# Reading an antibody interface, change by change

The target is a TNase-like domain-containing protein from Gammaproteobacteria. The site addressed by our antibody Fv combines a partly acidic helical surface with the loops beside it.

Target sequence: MTDYHHYRCHVSRVVDGDTVDLVVDLGFRISIDVRVRLAGIDAPERYTEDGKKATARMNELASGITSVRTEKTGKYGRWLATLHDRDGRDINALLVEEGHARLWR

Starting antibody: VH: EVQLVQSGAEVKKPGASVKVSCKASGYTFTSFIIHWVRQAPGQGLEWIGGITPYDGYAFYRRKFQGRVTMTADTSTSTVYMELSSLRSEDTAVYYCARRLGPNSLSWAYWGQGTLVTVSS VL: DVQVTQSPSSLSASVGDRVTITCRSSISLYTLYGFDALSWYLHKPGKAPQLLIYEGSNRASGVPDRFSGSGSGTDFTLTISSLQPEDFATYYCQQTFQTEWTFGQGTKVEIK

Computed backbone of the complex, before any changes:
Amino acid sequence: MTDYHHYRCHVSRVVDGDTVDLVVDLGFRISIDVRVRLAGIDAPERYTEDGKKATARMNELASGITSVRTEKTGKYGRWLATLHDRDGRDINALLVEEGHARLWR
Amino acid sequence: EVQLVQSGAEVKKPGASVKVSCKASGYTFTSFIIHWVRQAPGQGLEWIGGITPYDGYAFYRRKFQGRVTMTADTSTSTVYMELSSLRSEDTAVYYCARRLGPNSLSWAYWGQGTLVTVSS
Amino acid sequence: DVQVTQSPSSLSASVGDRVTITCRSSISLYTLYGFDALSWYLHKPGKAPQLLIYEGSNRASGVPDRFSGSGSGTDFTLTISSLQPEDFATYYCQQTFQTEWTFGQGTKVEIK
């Protein structure tokens, strides 16, 4: 199976614990700016105490994020995504295990 | 083979601190969180917190916030859990644990346990 | 916090008996990924806990096939199809849906 939805990227802005802006490398010297929602997880609302902690943690992780796998277009026109760091750690899963997000039902 | 080997039993007085170690081997130490769990006599299993060894980020159960500190030493592949202001109800066996693999949050790998006894 | 409650708290059974233990979650543990975020552990005095079942129904490596996990959503069952002498232990369910990583209170299985 060919995964046409896996791209190199960097985080340009953290919106909150499960939403970031990316610069995505499409190859051929083409990059796009896209806002993505982390697939399969749900962080607390950003203005709550727990939401602020999740946002802060995402900011700490952001510089290490180097690739994105897109899954499908979100309900509200945002991309759903799984983020990985340079060592292959799944950032979506990391946030759940650290307690900054829960699995989405 | 993944192994987690813990430090030996400790006896402490109320008000003291204890620091338990967990040395990991058989895998890439920085790729997995280490969790800590305890069991007091006659009680069930209780999660205490965990640490991401990659950057030393620790996270704690609210009940232990302010009394527990977790650290990691990547040069020795060892995590530490320090519990302060000990009380008799902190008497328990303390375990470190790691998840099964990248696709599961269930904990398959456990240290042998460290008995901490708090007595006056 | 997600609560998980086991039943019964203890039971006595003979070698060869079929044993069932239930675990009920305060919220559904069924995930977007199509599995249930629930684990079962065996714990004997003086030993580390041993993972038996992960993701609701998957048997961990090396676990005998007499152990099975079933259920979905909020209601889960661990079944031991034919109890063996080495199965004297306390069994715990654990939800793996979100922190804090809560365990059931345990079910002590005593062999007569």

Every structure and binding effect here is computed rather than measured. Numbering runs sequentially along each chain, and antibody residues are marked heavy-chain or light-chain.

## Candidate 1

Heavy-chain Tyr54 hydrogen-bonds to target Asp87 and rests against Arg89, while heavy-chain Phe59 covers target Glu97 and Glu98. Does the antibody bind better with aspartate in place of Tyr54 and arginine in place of Phe59?

No, predicted binding is far worse, and no reliable binding arrangement emerges. Trading two contacting rings for charges may remove too much packing.

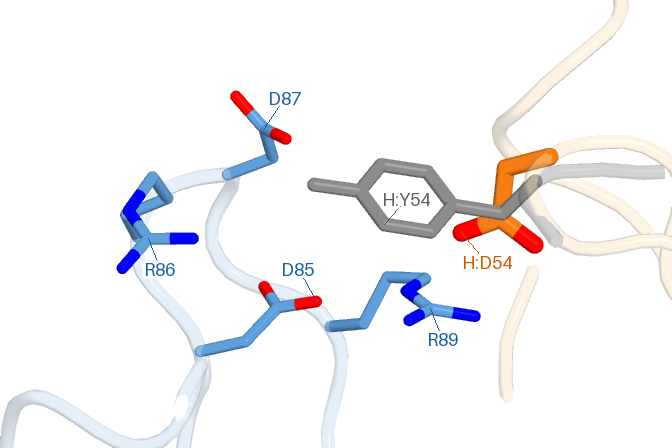
Heavy-chain Tyr54 (old, gray) becomes aspartate (new, orange), with target Asp87 and Arg89 in blue. In every panel, a dashed line is a polar contact in that particular model; a bond that most other predictions lack is treated as absent in the text.

## Candidate 2

Heavy-chain Leu105 touches target Glu97. What does phenylalanine in its place do to affinity?

It raises predicted affinity, making this the incumbent. The ring keeps Glu97 and also reaches target Ala93, Val96 and Leu103, probably covering a nonpolar patch more fully than leucine can.

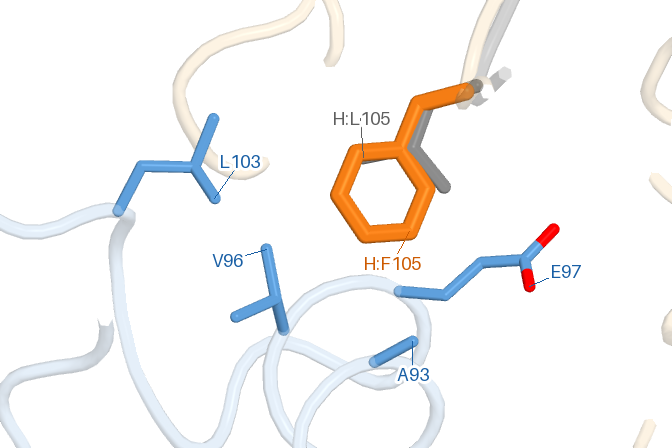
Heavy-chain Leu105 becomes phenylalanine, with target Ala93, Val96, Glu97 and Leu103.

## Candidate 3

Heavy-chain Thr52 hydrogen-bonds to target Glu98, and light-chain Leu32 meets target Trp104 through packing and a backbone hydrogen bond. Should proline in place of Thr52, with glutamine in place of Leu32, be avoided?

Yes, computed binding drops sharply. Both hydrogen bonds disappear, although glutamine still touches Trp104. Proline has no hydroxyl to offer Glu98, which may account for part of the loss.

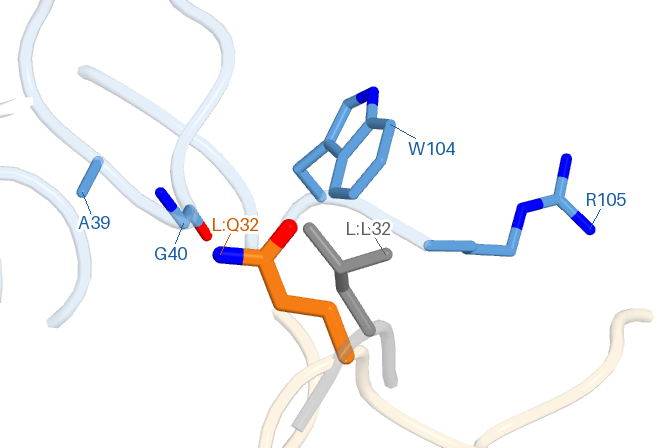
Light-chain Leu32 becomes glutamine, with target Trp104 and Arg105.

## Candidate 4

Heavy-chain Thr30 grazes target Arg89, and heavy-chain Arg99 forms a salt bridge with target Glu97. Heavy-chain Tyr57 lies against target Arg57, Glu98 and His100, hydrogen-bonding to the last. Do tryptophans in place of Thr30 and Tyr57, with lysine in place of Arg99, enhance binding?

No, they reduce modelled binding. Lysine keeps the bridge and both tryptophans add packing, but the His100 hydrogen bond vanishes. Extra surface may be poor compensation.

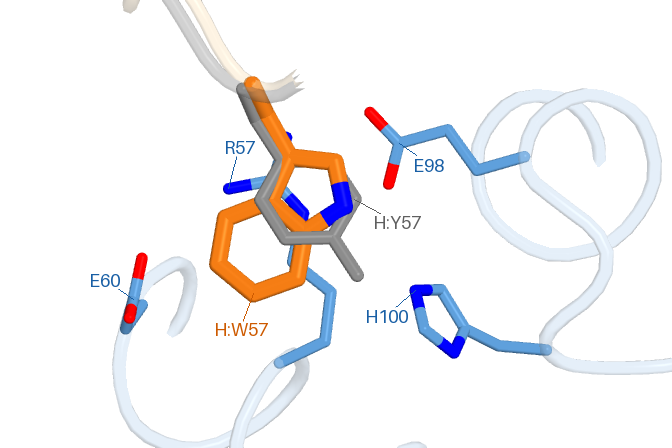
Heavy-chain Tyr57 becomes tryptophan, with target Arg57, Glu60, Glu98 and His100.

## Candidate 5

Heavy-chain Asp55 pairs with target Arg57 but sits near the like-charged Glu60. Light-chain Tyr33 touches target Gly40 and hydrogen-bonds to its backbone. Do leucine in place of Asp55 and isoleucine in place of Tyr33 weaken the interaction?

Yes, the predicted interaction weakens greatly. The antibody shifts, leucine finds no stable partner and isoleucine only brushes Gly40. The lost polar contacts apparently outweigh any relief from repulsion.

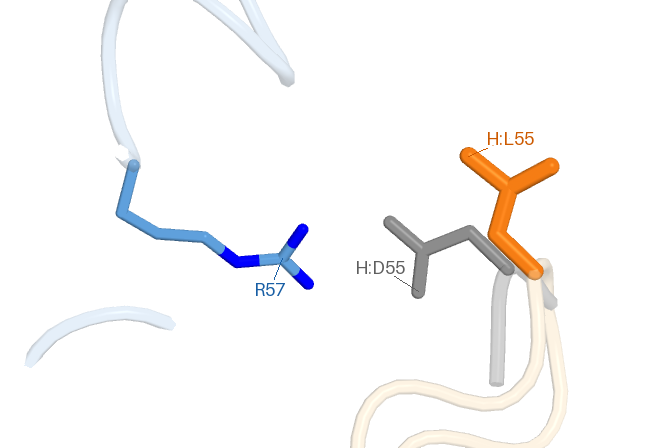
Heavy-chain Asp55 becomes leucine, with target Arg57.

## Candidate 6

Light-chain Phe97 contacts target Arg102, Leu103 and Arg105, sharing a backbone hydrogen bond with Leu103. Does the antibody bind better with tryptophan in place of Phe97?

No, the prediction is about the same, so the incumbent stays. Tryptophan preserves the backbone bond and exchanges Arg102 for target Trp104, seemingly an even trade.

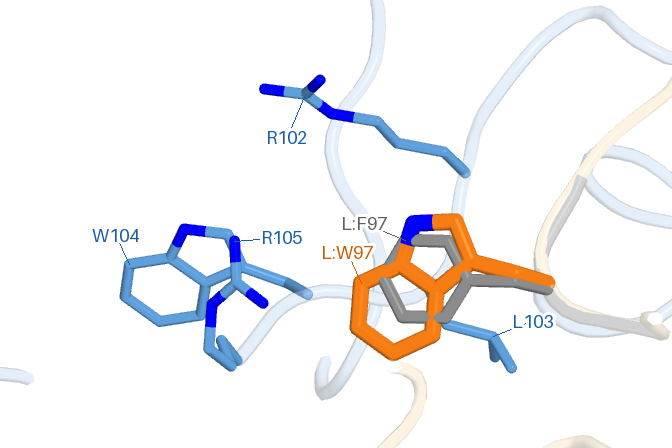
Light-chain Phe97 becomes tryptophan, with target Arg102 through Arg105.

## Candidate 7

In the incumbent, heavy-chain Tyr54 simply leans on target Arg89, and light-chain Phe97 lies along the target's Leu103 loop. What do glutamine in place of Tyr54 and arginine in place of Phe97 do to affinity?

They raise computed affinity, and both carry forward. Glutamine hydrogen-bonds to target Asp87 and Arg89. Arginine adds a hydrogen bond to the backbone of Leu103, which light-chain Phe35 now touches too. Together these gains seem to outweigh placing a positive charge near target Arg102.

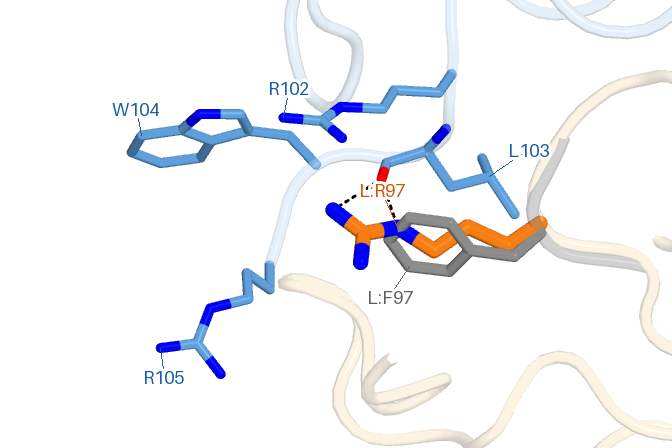
Light-chain Phe97 becomes arginine, with target Arg102 through Arg105.

## Candidate 8

Heavy-chain His35 and Tyr57 hydrogen-bond to target Glu97 and His100 respectively, while light-chain Ser28 skims target Arg105. Should we avoid combining lysine in place of His35, glutamate in place of Tyr57 and glutamine in place of Ser28?

Yes, predicted binding falls steeply, and the antibody's placement becomes uncertain. Glutamate near target Glu98 could be repelled, though no single change can be blamed.

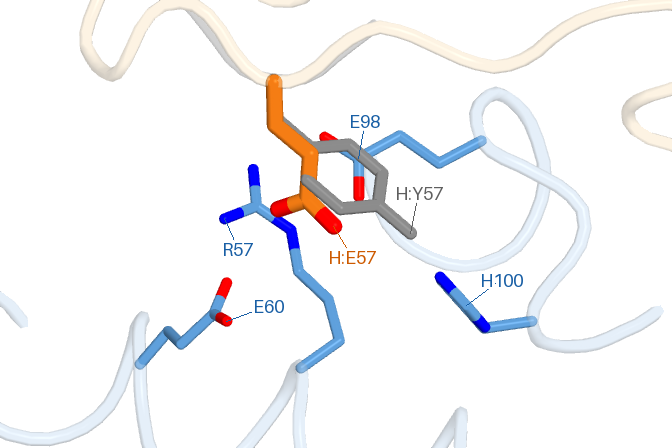
Heavy-chain Tyr57 becomes glutamate, with target Arg57, Glu60, Glu98 and His100.

## Candidate 9

Heavy-chain Arg99 pairs with target Glu97, and light-chain Thr99 touches target Gly99. Does a variant with glutamate in place of that arginine and serine in place of that threonine enhance binding?

No, it greatly reduces expected binding, leaving no trustworthy model of the complex. The likelier cause is the charge reversal, which would set acid against acid.

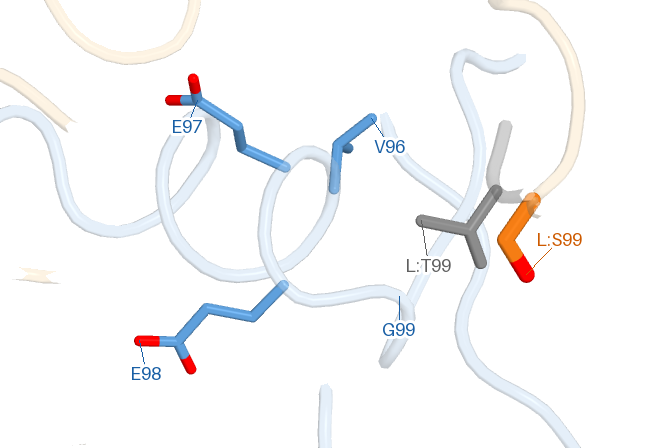
Light-chain Thr99 becomes serine, with target Val96 through Gly99.

## Candidate 10

Heavy-chain Phe105 nestles among target Ala93, Val96, Glu97 and Leu103. Does lysine in its place weaken the interaction?

Yes, the modelled interaction is far weaker, with no dependable docking position. Although Glu97 offers an opposite charge, this mostly nonpolar patch probably makes burying lysine too costly.

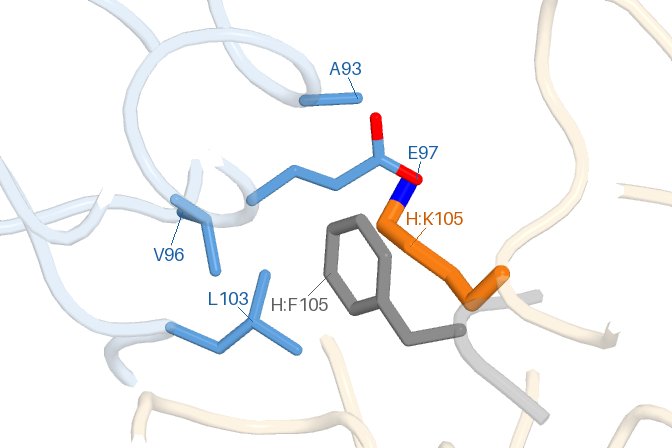
Heavy-chain Phe105 becomes lysine, with target Ala93, Val96, Glu97 and Leu103.

## Candidate 11

Heavy-chain Gln54 hydrogen-bonds to target Asp87 and Arg89, while light-chain Leu32 and Thr99 contact target Trp104 and Gly99 respectively. Is binding better with tyrosines in place of Gln54 and Leu32, and arginine in place of Thr99?

Yes, it is predicted to be better, and all three enter the incumbent. The restored heavy-chain Tyr54 touches both partners and bonds to Asp87. Light-chain Tyr32 keeps the Trp104 backbone bond, reaches target Ala39, Gly40 and Leu80, and hydrogen-bonds to Glu71. Light-chain Arg99 still meets Gly99. The wider footprint may help, but credit belongs to the set.

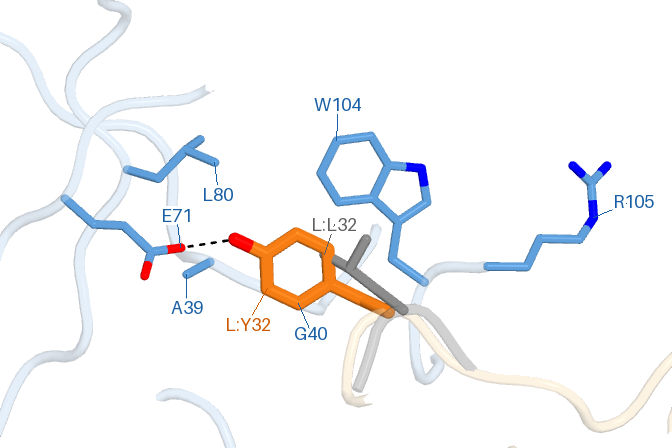
Light-chain Leu32 becomes tyrosine, with target Ala39, Gly40, Glu71, Leu80 and Trp104.

## Candidate 12

Heavy-chain Thr52 and Tyr54 hydrogen-bond to target Glu98 and Asp87 respectively. What do serine in place of Thr52 and arginine in place of Tyr54 do to affinity?

They reduce predicted affinity severely. The antibody sits differently, with arginine bridging to target Asp90 and serine lacking a consistent contact. One new salt bridge apparently cannot replace the earlier fit.

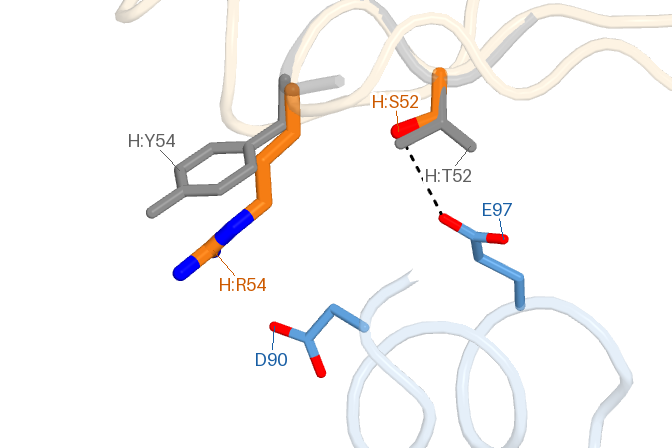
Heavy-chain Tyr54 becomes arginine and Thr52 serine, with target Asp90 and Glu97.

## Candidate 13

Heavy-chain Tyr57 still contacts target Arg57, Glu98 and His100. Should tryptophan in its place be avoided as a lone change?

Yes, computed binding drops. The larger ring reaches target Glu60 but loses both packing and hydrogen bonding with His100, suggesting that tyrosine's hydroxyl and shape matter more than bulk.

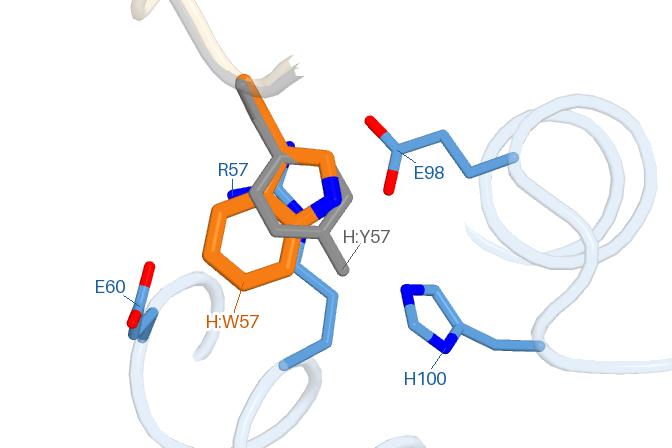
Heavy-chain Tyr57 becomes tryptophan, with target Arg57, Glu60, Glu98 and His100.

## Candidate 14

Heavy-chain His35 and Thr52 hydrogen-bond to target Glu97 and Glu98 respectively. Does asparagine in place of each enhance binding?

No, it reduces predicted binding. Both hydrogen bonds survive, but histidine's packing against Glu97 goes, and heavy-chain Tyr54 and Tyr57 lose some packing too. Shape therefore seems to matter alongside hydrogen bonding.

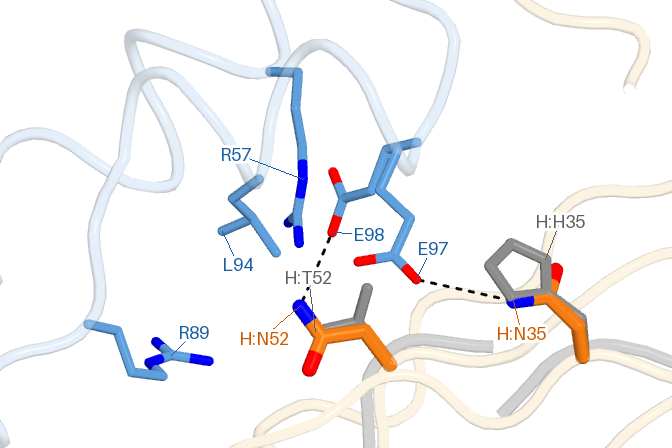
Heavy-chain His35 and Thr52 become asparagines, with target Leu94, Glu97 and Glu98.

## Candidate 15

Heavy-chain Thr30 scarcely reaches target Arg89, whereas light-chain Tyr32 engages target Ala39, Gly40, Glu71, Leu80 and Trp104. Do histidine in place of Thr30 and threonine in place of Tyr32 weaken the interaction?

No, the modelled interaction is essentially unaffected, and the incumbent stays. Threonine retains only Trp104, backbone bond included, while histidine meets target Asp87. Either the changes offset each other or tyrosine's extra contacts contribute little.

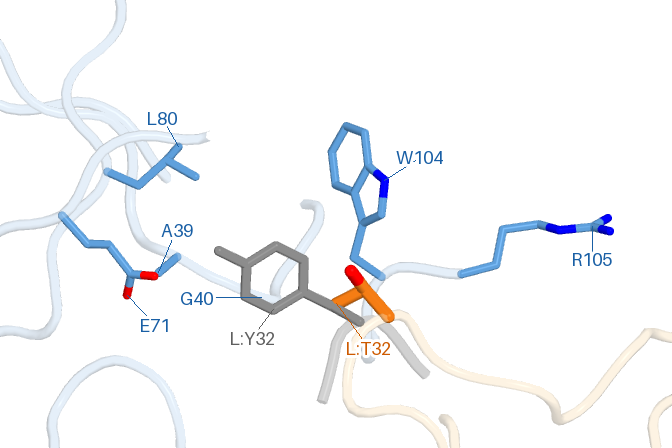
Light-chain Tyr32 becomes threonine, with target Glu71, Leu80 and Trp104.

## Candidate 16

Light-chain Tyr32 bonds to target Glu71 and Trp104, and light-chain Arg97 and Arg99 contact target Leu103 and Gly99 respectively. Is binding better with arginine in place of Tyr32, phenylalanine in place of Arg97 and proline in place of Arg99?

No, it is predicted to be worse. The new arginine forms a salt bridge with Glu71 and proline adds packing, but the Trp104 backbone bond and the extra Leu103 bond disappear. Those losses plausibly loosen the grip on this loop.

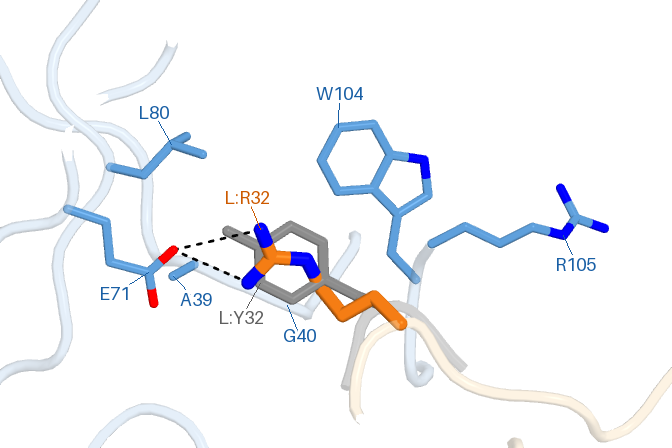
Light-chain Tyr32 becomes arginine, with target Glu71, Trp104 and Arg105.

## Candidate 17

Heavy-chain Tyr54 rests on target Asp87 and Arg89, and heavy-chain Asp55 pairs with target Arg57. What do arginine in place of Tyr54 and asparagine in place of Asp55 do to affinity?

They sharply reduce expected affinity, and no convincing complex emerges. Adding positive charge and removing negative charge near the target's arginines may turn attraction into repulsion.

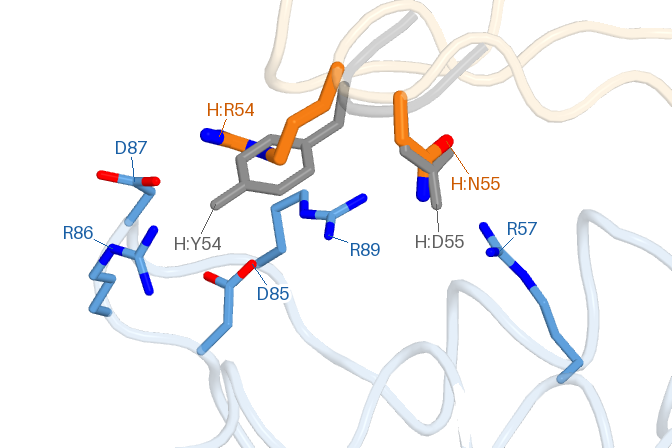
Heavy-chain Tyr54 becomes arginine and Asp55 asparagine, with target Arg57, Asp87 and Arg89.

## Candidate 18

Light-chain Tyr32 spans target Glu71 and Trp104, while light-chain Gln98 leans on target Arg102. Should arginine in place of Tyr32, with glycine in place of Gln98, be avoided?

Yes, predicted binding drops. Arginine again bridges to Glu71, and light-chain Arg99 gains a bridge to target Asp50. Yet the Trp104 backbone bond is lost and glycine hardly reaches Arg102, which may cost more than the bridges return.

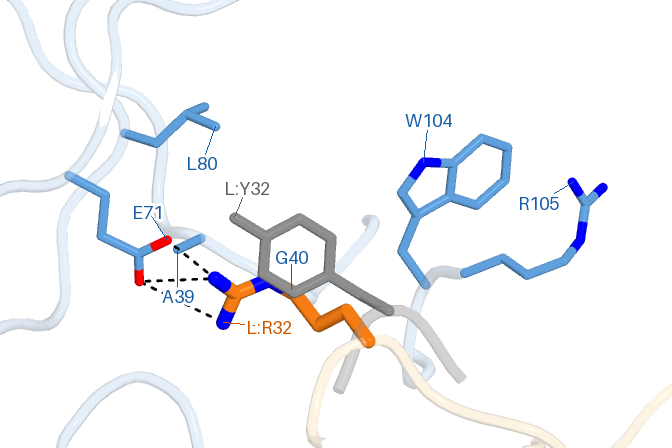
Light-chain Tyr32 becomes arginine, with target Glu71, Leu80 and Trp104.

## What the predictions favor

Candidate 11 is the overall best, with a confidently modelled interface and far better predicted binding than the start. It carries phenylalanine in place of heavy-chain Leu105, plus tyrosine in place of light-chain Leu32 and arginines in place of light-chain Phe97 and Thr99.

Final antibody: VH: EVQLVQSGAEVKKPGASVKVSCKASGYTFTSFIIHWVRQAPGQGLEWIGGITPYDGYAFYRRKFQGRVTMTADTSTSTVYMELSSLRSEDTAVYYCARRLGPNSFSWAYWGQGTLVTVSS VL: DVQVTQSPSSLSASVGDRVTITCRSSISLYTYYGFDALSWYLHKPGKAPQLLIYEGSNRASGVPDRFSGSGSGTDFTLTISSLQPEDFATYYCQQTRQREWTFGQGTKVEIK

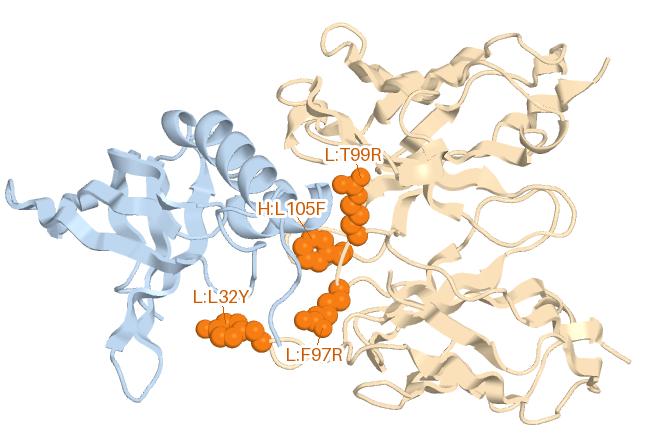
The final complex shows the target in pale blue, the antibody in pale orange and side chains differing from the start as orange spheres.

Around target Glu97 and Glu98, the predictions favor a positive charge at heavy-chain 99, well-fitted hydrogen-bond partners at heavy-chain His35 and Thr52, and nonpolar cover from heavy-chain Ile33 and Phe59 and light-chain Trp101. Single changes give the clearest support to heavy-chain Phe105 on the nonpolar patch and heavy-chain Tyr57 beside target His100. Combined changes suggest keeping an acid at heavy-chain 55 and a neutral hydrogen-bonding residue, tyrosine or glutamine, at heavy-chain 54.

The favored light chain holds the backbone of target Leu103 and Trp104 through its positions 97 and 32. Position 97 accommodates arginine or an aromatic ring, and position 32 tyrosine, leucine or threonine.

The predictions disfavor lysine at heavy-chain 105 and tryptophan at heavy-chain 57. Less directly, they argue against charge at heavy-chain 54, an acid at heavy-chain 99 and arginine at light-chain 32, where a salt bridge comes at the expense of a backbone hydrogen bond.